# Minibinder variants against a Hyphomicrobiales MmcQ/YjbR family protein

The binder covers a mostly helical surface on its target, an MmcQ/YjbR family DNA-binding protein from Hyphomicrobiales. One helical stretch presents methionine and leucine side chains bordered by glutamates. Beside it lie a loop phenylalanine and a second helical stretch bearing glutamine, alanine and arginine.

Target sequence: MASRDVKQSLRLRLIDVTVPVQIRLWRMTAHPMVQEIETGFERVRCLAEAAGLPETTVGTSYGTPALLVKGKSFVRMKDAETLVVMCALEEKEMLMELDPSLFFETDHYKGWPAMLVRLAAIDDQALTQRLIAAWRQKAPKRLAASFDAASLP

Starting design, a 69-residue minibinder: MKDFFDSLKDEGIDLADFSAEEQAIFRRWAAKVLRRAARSKSEREIIRQIRKLKEAAIEYLRFVRILQQ

Predicted structure:
Amino acid sequence: MASRDVKQSLRLRLIDVTVPVQIRLWRMTAHPMVQEIETGFERVRCLAEAAGLPETTVGTSYGTPALLVKGKSFVRMKDAETLVVMCALEEKEMLMELDPSLFFETDHYKGWPAMLVRLAAIDDQALTQRLIAAWRQKAPKRLAASFDAASLP
Amino acid sequence: MKDFFDSLKDEGIDLADFSAEEQAIFRRWAAKVLRRAARSKSEREIIRQIRKLKEAAIEYLRFVRILQQ
């Protein structure tokens, strides 16, 4: 359920009011993990821009950087090492069997059309193709058809 | 069944161009989806499941071709 991560985040913040000044200090001091998330997202943003994905904007999803098409997130950073990309269920299953070191899921994502990708393992060409596929899944059909026609080999 | 694989050639996809492992993964998942579709209660649902499989197959095989490069 998409709102579960938001609820978990809010619950952790309420609980953590008593626990981790340390976590707040991490964010305020530009913790290396936060910087790596931003660096990973810049790579994703640049590849999507180079691919010419129309009507793509930068935003956030579940508190992390994301790319959106018409307000719908098609990719977001999960953490410094992991990207969440929209992916049709059947394709996701085939890809995870083909290369589980690169494509995977956690229990939270089982049965959902979203796939986890290890950023350090995926090259730019493959990542670009995953971004195009995710964008197509979320873009309005007319927009996706127009993009596909312009991209015919 | 044969029509499904023939329809991939219409999209410019010939399974002979892929490794044995890549073909085996695709054939296993296609068979699983087709068996699931065959258990559906309505013809409309069967057709929808087969269309979704074809769309996923095209994306998977195009992407696998790129990984080989």

All structures and effects described here are computed by structure prediction, and none has been confirmed by experiment.

In the starting design, binder helix 2 lays Ile25 and Trp29 against the target around Met94, while Arg28 and Arg36 form salt bridges with target Glu97 and Glu90, respectively. Binder helix 3 sets Tyr60 against target Met94 and Leu95, and Phe63 among target Leu95, Phe103, Ala126, Gln129 and Arg130. Every mutation is in the binder. Each variant is made from, and compared with, the best design so far, which at first is the starting design.

## Helix 3 and the neighbouring tryptophan

Together, E59S and F63Y are predicted to weaken binding greatly. Binder Glu59 forms a salt bridge with target Arg136, although it also sits near the like charge of target Glu91. Serine removes that charge, while tyrosine adds a hydroxyl to the well-surrounded ring at position 63. The variant has no reliable modelled placement on the target, and this comparison cannot separate the two mutations.

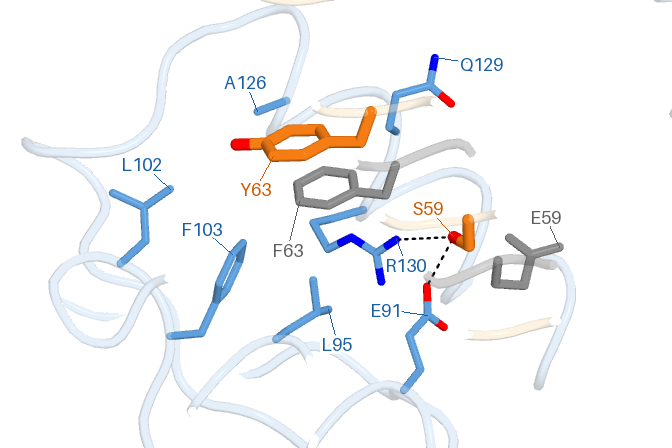
E59S and F63Y near target Glu91, Leu95, Phe103 and Arg130, with old side chains in gray, new ones in orange and target residues in blue. Each close-up shows one of several predicted models, with close polar atoms joined by dashes; the description keeps to bonds found in a majority of the models.

V64E is predicted to diminish binding sharply. Binder Val64 only grazes target Leu98, yet with glutamate there the binder's position becomes uncertain. A charge next to a hydrophobic surface may be costly, since a carboxylate gives up its surrounding water reluctantly.

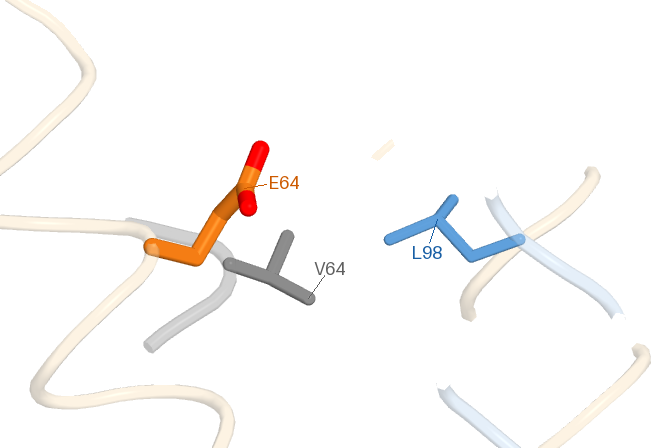
V64E beside target Leu98, with the variant superimposed on the earlier design's pose.

With I66S, the prediction is much weaker binding. Binder Ile66 rests against target Gln125 and Gln129, and no dependable arrangement emerges for the serine variant. Glutamine has a nonpolar stretch below its amide, which isoleucine can probably cover far better than a small, polar serine can.

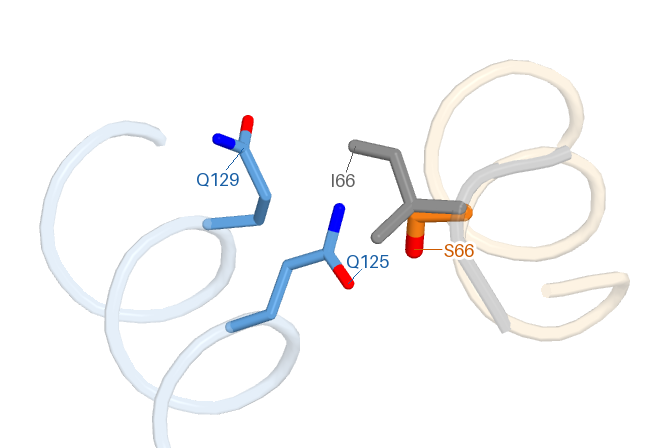
I66S with target Gln125 and Gln129, overlaid on the earlier design's pose.

Y60F leaves predicted binding about the same. Binder Tyr60 lies against target Met94 and Leu95, and phenylalanine keeps those contacts while also reaching Leu98. The ring appears to do the work here, with little need for the hydroxyl. The starting design remains the best so far.

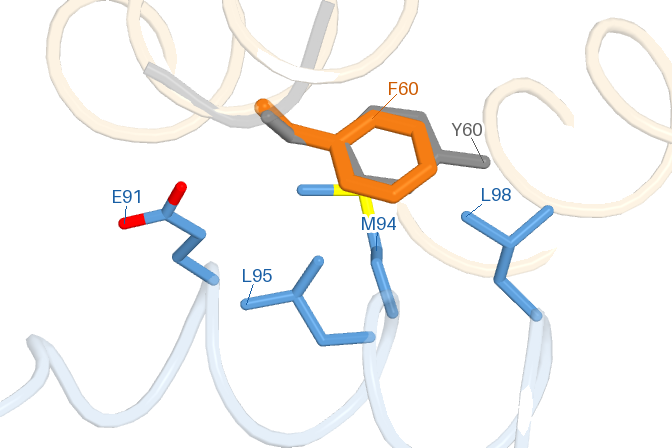
Y60F among target Glu91, Met94, Leu95 and Leu98.

On helix 2, W29F is predicted to make little difference to binding. Binder Trp29 contacts target Glu93 and Met94 and donates a hydrogen bond to Glu97. Phenylalanine cannot make that bond, but it preserves the packing and extends it to target Glu90. Either the hydrogen bond is worth little or the new contact offsets its loss.

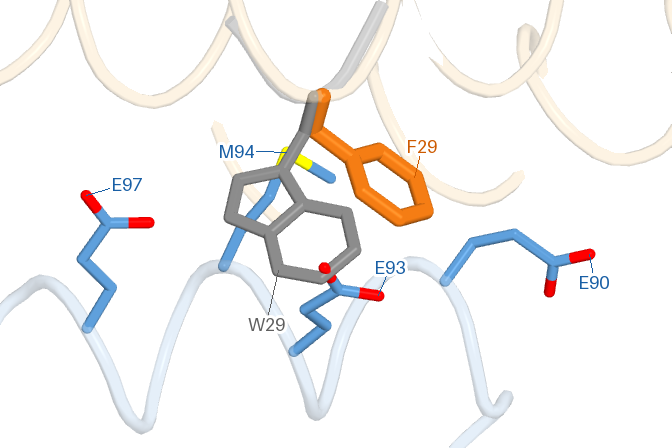
W29F facing target Glu90, Glu93, Met94 and Glu97.

Back on helix 3, V64I is predicted to weaken binding. Isoleucine is only one carbon larger than valine and is also hydrophobic, yet the variant cannot be placed with confidence. The slight contact between binder Val64 and target Leu98 does not explain this sensitivity.

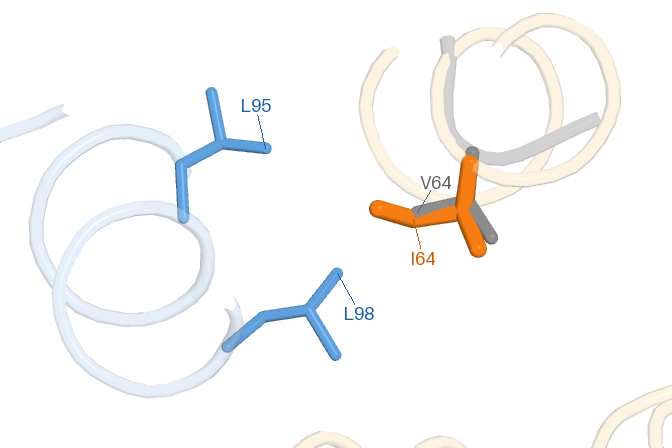
V64I next to target Leu95 and Leu98.

At the same position, V64F is predicted to diminish binding severely. A bulky ring replaces the valine that brushes target Leu98, and the modelled complex is again unreliable. Glutamate, isoleucine and phenylalanine differ in chemistry but are all larger than valine, so limited room is a plausible common cause.

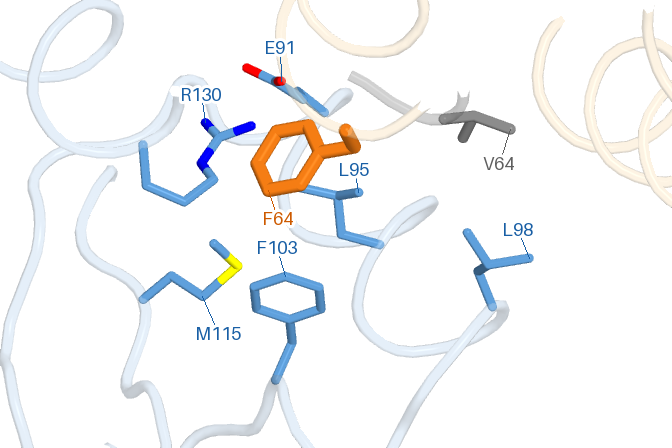
V64F laid onto the earlier design's pose, near target Leu95, Leu98, Phe103 and Met115.

Combining Y60F with F63L is predicted to weaken binding. Binder Leu63 touches the same target residues as Phe63, and Phe60 again adds target Leu98. Elsewhere, target Met94 trades its contact with binder Ile25 for one with Phe26, and binder Glu59 gains hydrogen bonding to target Gln129. Because Y60F alone is neutral in this same design, F63L is the likely cause. Leucine may reach the same neighbours without filling the space as a flat ring does.

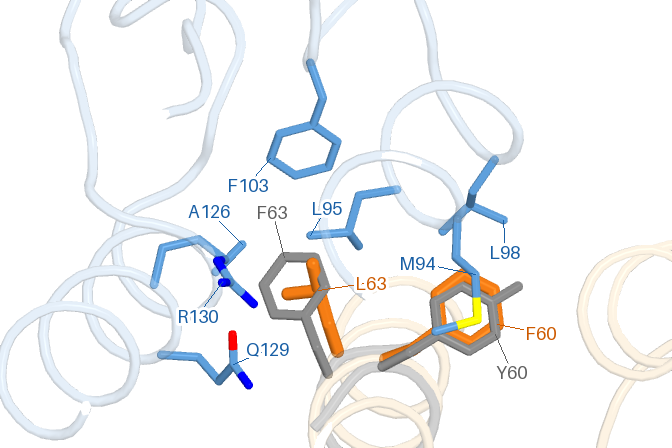
Y60F and F63L against target Met94, Leu95, Leu98, Phe103, Ala126, Gln129 and Arg130.

## Around target Met94 and Glu91

F26V is predicted to boost binding greatly. Binder Phe26, on helix 2, hardly meets target Met94, whereas the smaller valine packs against it. Binder Tyr60 also gains a contact with target Leu98. Removing the ring may let both binder helices settle more closely onto the hydrophobic patch. This variant becomes the best design so far, and Val26 is carried forward.

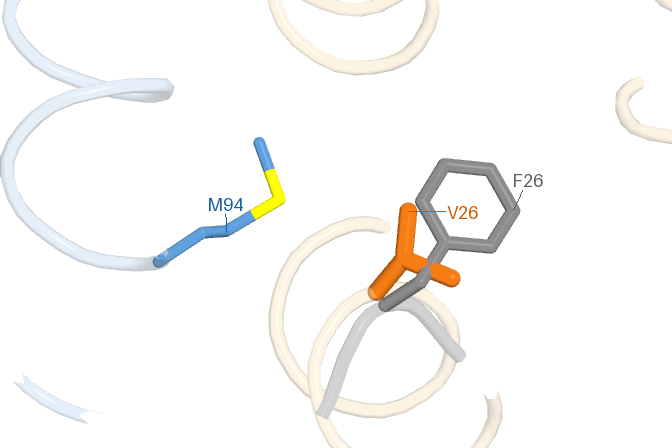
F26V beside target Met94.

The pair I25V and F63Y is predicted to weaken binding by a wide margin. Binder Ile25 spans target Met94, Glu97 and Leu98, and valine offers less surface to cover them. Tyrosine again brings a hydroxyl to the site by target Phe103. The new contacts are too uncertain to read. Both variants containing Tyr63 fare badly, which casts suspicion on it, but neither tests it alone.

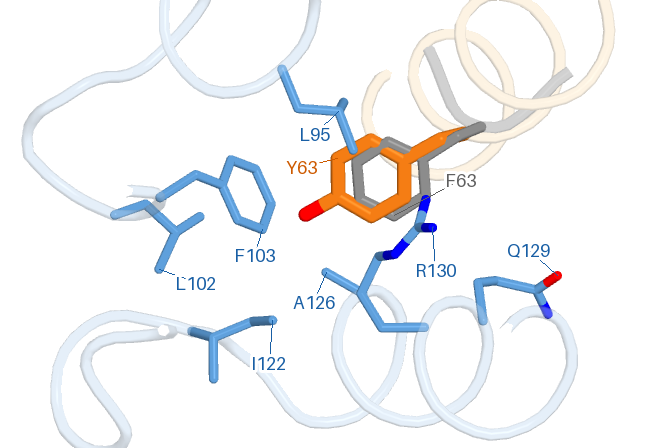
F63Y among target Leu95, Phe103, Ile122, Ala126, Gln129 and Arg130, superimposed on the earlier design's pose.

E59D has essentially no effect on predicted binding. The shorter aspartate loses the glutamate's salt bridge with target Arg136 and its packing against Glu91, while its negative charge stays close to Glu91. This suggests that the salt bridge contributes little overall.

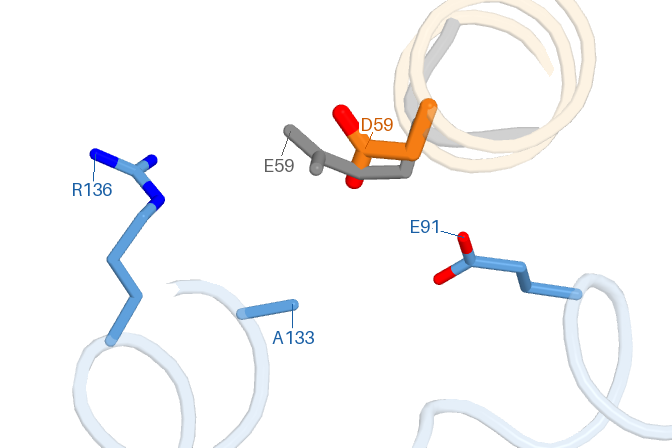
E59D with target Glu91, Ala133 and Arg136.

Made together, E59S and Y60F are predicted to strengthen binding. Binder Ser59 gives up the bridge to target Arg136 but hydrogen-bonds to Glu91, where like charges previously met. Binder Phe60 keeps the packing on target Met94, Leu95 and Leu98 and adds a backbone hydrogen bond with Glu91, while binder Val26 loses its contact with Met94. Relief of charge repulsion is a reasonable explanation, although neither mutation is tested alone alongside Val26. Both are carried forward in the best design so far.

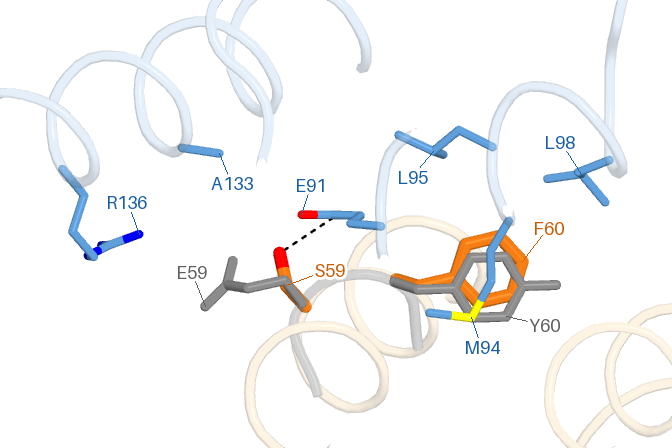
E59S and Y60F near target Glu91, Met94, Leu95, Leu98 and Arg136.

## Helix 2 and the acidic rim

Predicted binding holds steady with E21Y. Binder Glu21 makes only glancing contact with target Leu98, whereas tyrosine lies against it and hydrogen-bonds to the backbone of Glu97. The added contacts bring no evident benefit, and the mutation is not kept.

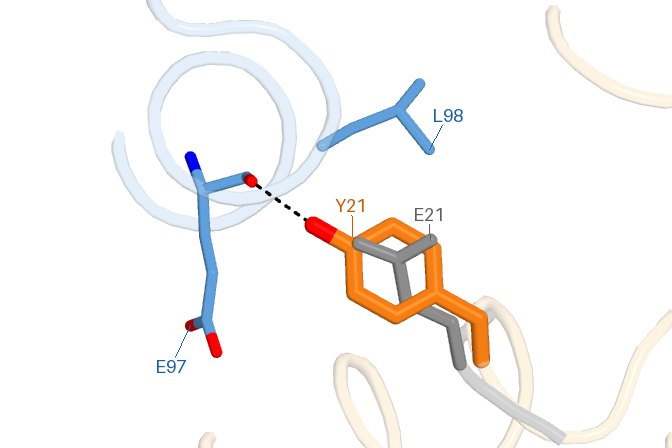
E21Y alongside target Glu97 and Leu98.

W29R is predicted to boost binding. The tryptophan's hydrogen bond to target Glu97 disappears, but arginine keeps the packing on Glu93 and Met94, extends it to Glu90, and forms salt bridges with Glu90 and Glu93. A flexible carbon chain with a positive tip seems well suited to a spot where hydrophobic and acidic surfaces meet. Arg29 joins the best design so far.

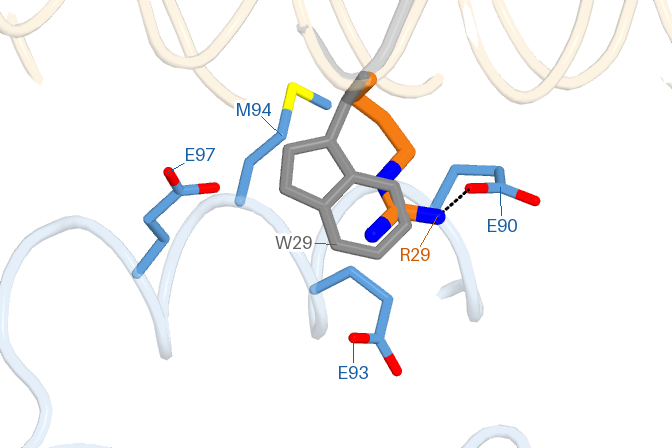
W29R facing target Glu90, Glu93, Met94 and Glu97.

R29M, at that same position, is predicted to leave binding about level. Methionine retains the packing on target Glu90, Glu93 and Met94 without the salt bridges. Meanwhile, binder Lys32 forms a bridge with target Glu93, and binder Val33 loses contact with Glu90. The advantage over tryptophan may therefore come largely from a long, flexible shape, or Lys32 may compensate for the missing charge. Arg29 is retained.

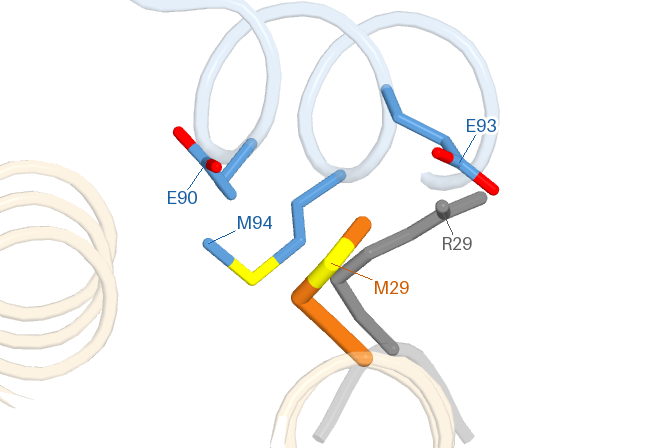
R29M against target Glu90, Glu93 and Met94.

Further along helix 2, R36M produces no clear change in predicted binding. The salt bridge from binder Arg36 to target Glu90 is lost, and methionine finds no lasting contact with the target. The bridge may be dispensable because binder Arg29 already pairs with that glutamate.

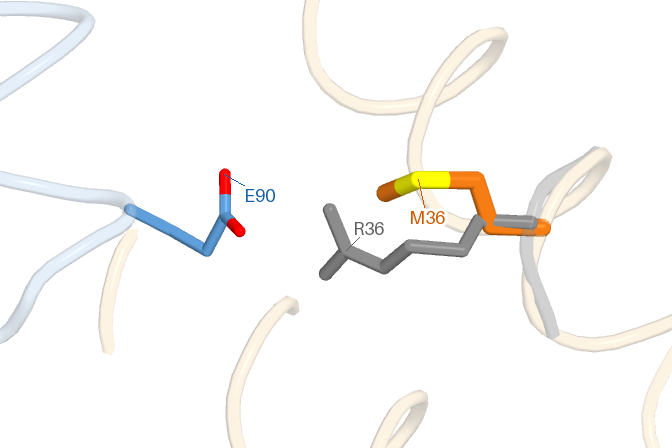
R36M near target Glu90.

With R36H, binding is predicted to stay much as it is. Histidine also gives up the bridge to target Glu90 and makes no consistent contact in its place. That two quite different replacements are tolerated suggests that position 36 adds little to this interface.

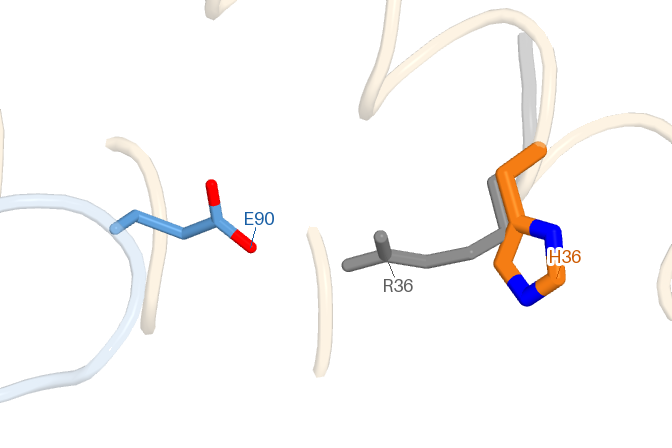
R36H near target Glu90.

## The hydrophobic patch and the end of helix 3

Pairing I25K with F63I is predicted to diminish binding drastically. Lysine puts a charge where binder Ile25 covers target Met94 and Leu98, although Glu97 is also nearby. Isoleucine puts a branched aliphatic group where the Phe63 ring meets target Leu95 and Phe103. Either could disrupt hydrophobic packing, but the variant yields no trustworthy pose and the effects cannot be separated.

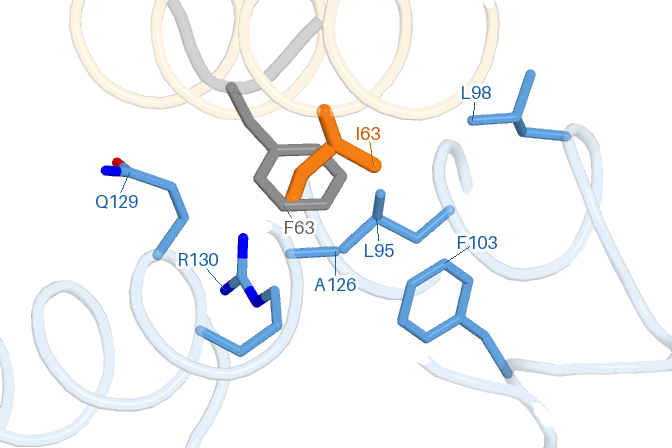
F63I overlaid on the earlier design's pose, with target Leu95, Leu98, Phe103, Ala126, Gln129 and Arg130.

L67E is predicted to be roughly neutral for binding. Binder Leu67 rests on target Gln125 and Ala126. Glutamate still touches Ala126 and hydrogen-bonds to its backbone and to Gln125, but it also approaches the negative charge of target Asp123. The new bonds and the repulsion may cancel, and Leu67 stays.

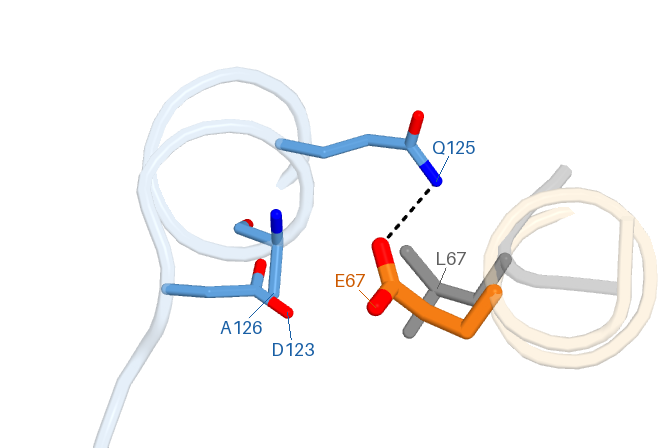
L67E beside target Asp123, Gln125 and Ala126.

## The whole interface

The best design overall carries F26V, W29R, E59S and Y60F. It is predicted to bind far more strongly than the starting design, and its interface is modelled with confidence.

Final sequence: MKDFFDSLKDEGIDLADFSAEEQAIVRRRAAKVLRRAARSKSEREIIRQIRKLKEAAISFLRFVRILQQ

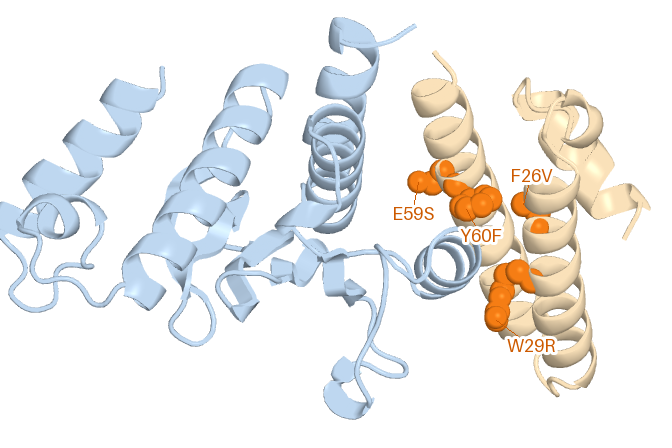
The whole final complex, with the target in pale blue, the binder in pale orange and the side chains that differ from the start as orange spheres.

The predictions favor a hydrophobic centre, with binder Ile25 and an aromatic ring at position 60 covering the patch formed by target Met94, Leu95 and Leu98. They favor phenylalanine at binder position 63, next to target Phe103. Every variant that replaces it fares worse, though each also carries another mutation. Binder Ile66 supplies packing against target Gln129 that serine appears unable to match. At binder positions 26 and 64, compact valine does better than the larger side chains tried.

Along the acidic rim, the predictions favor a long, flexible arginine or methionine at binder position 29, and an uncharged serine at 59, together with Phe60, facing target Glu91. Binder Arg28 pairs with target Glu97 in the final design, but its contribution is untested. Binder positions 21, 36 and 67 tolerate the replacements tried without gaining from them. The changes to avoid are added bulk or negative charge at 64, a large ring at 26, a small polar residue at 66, and combinations that give up Phe63.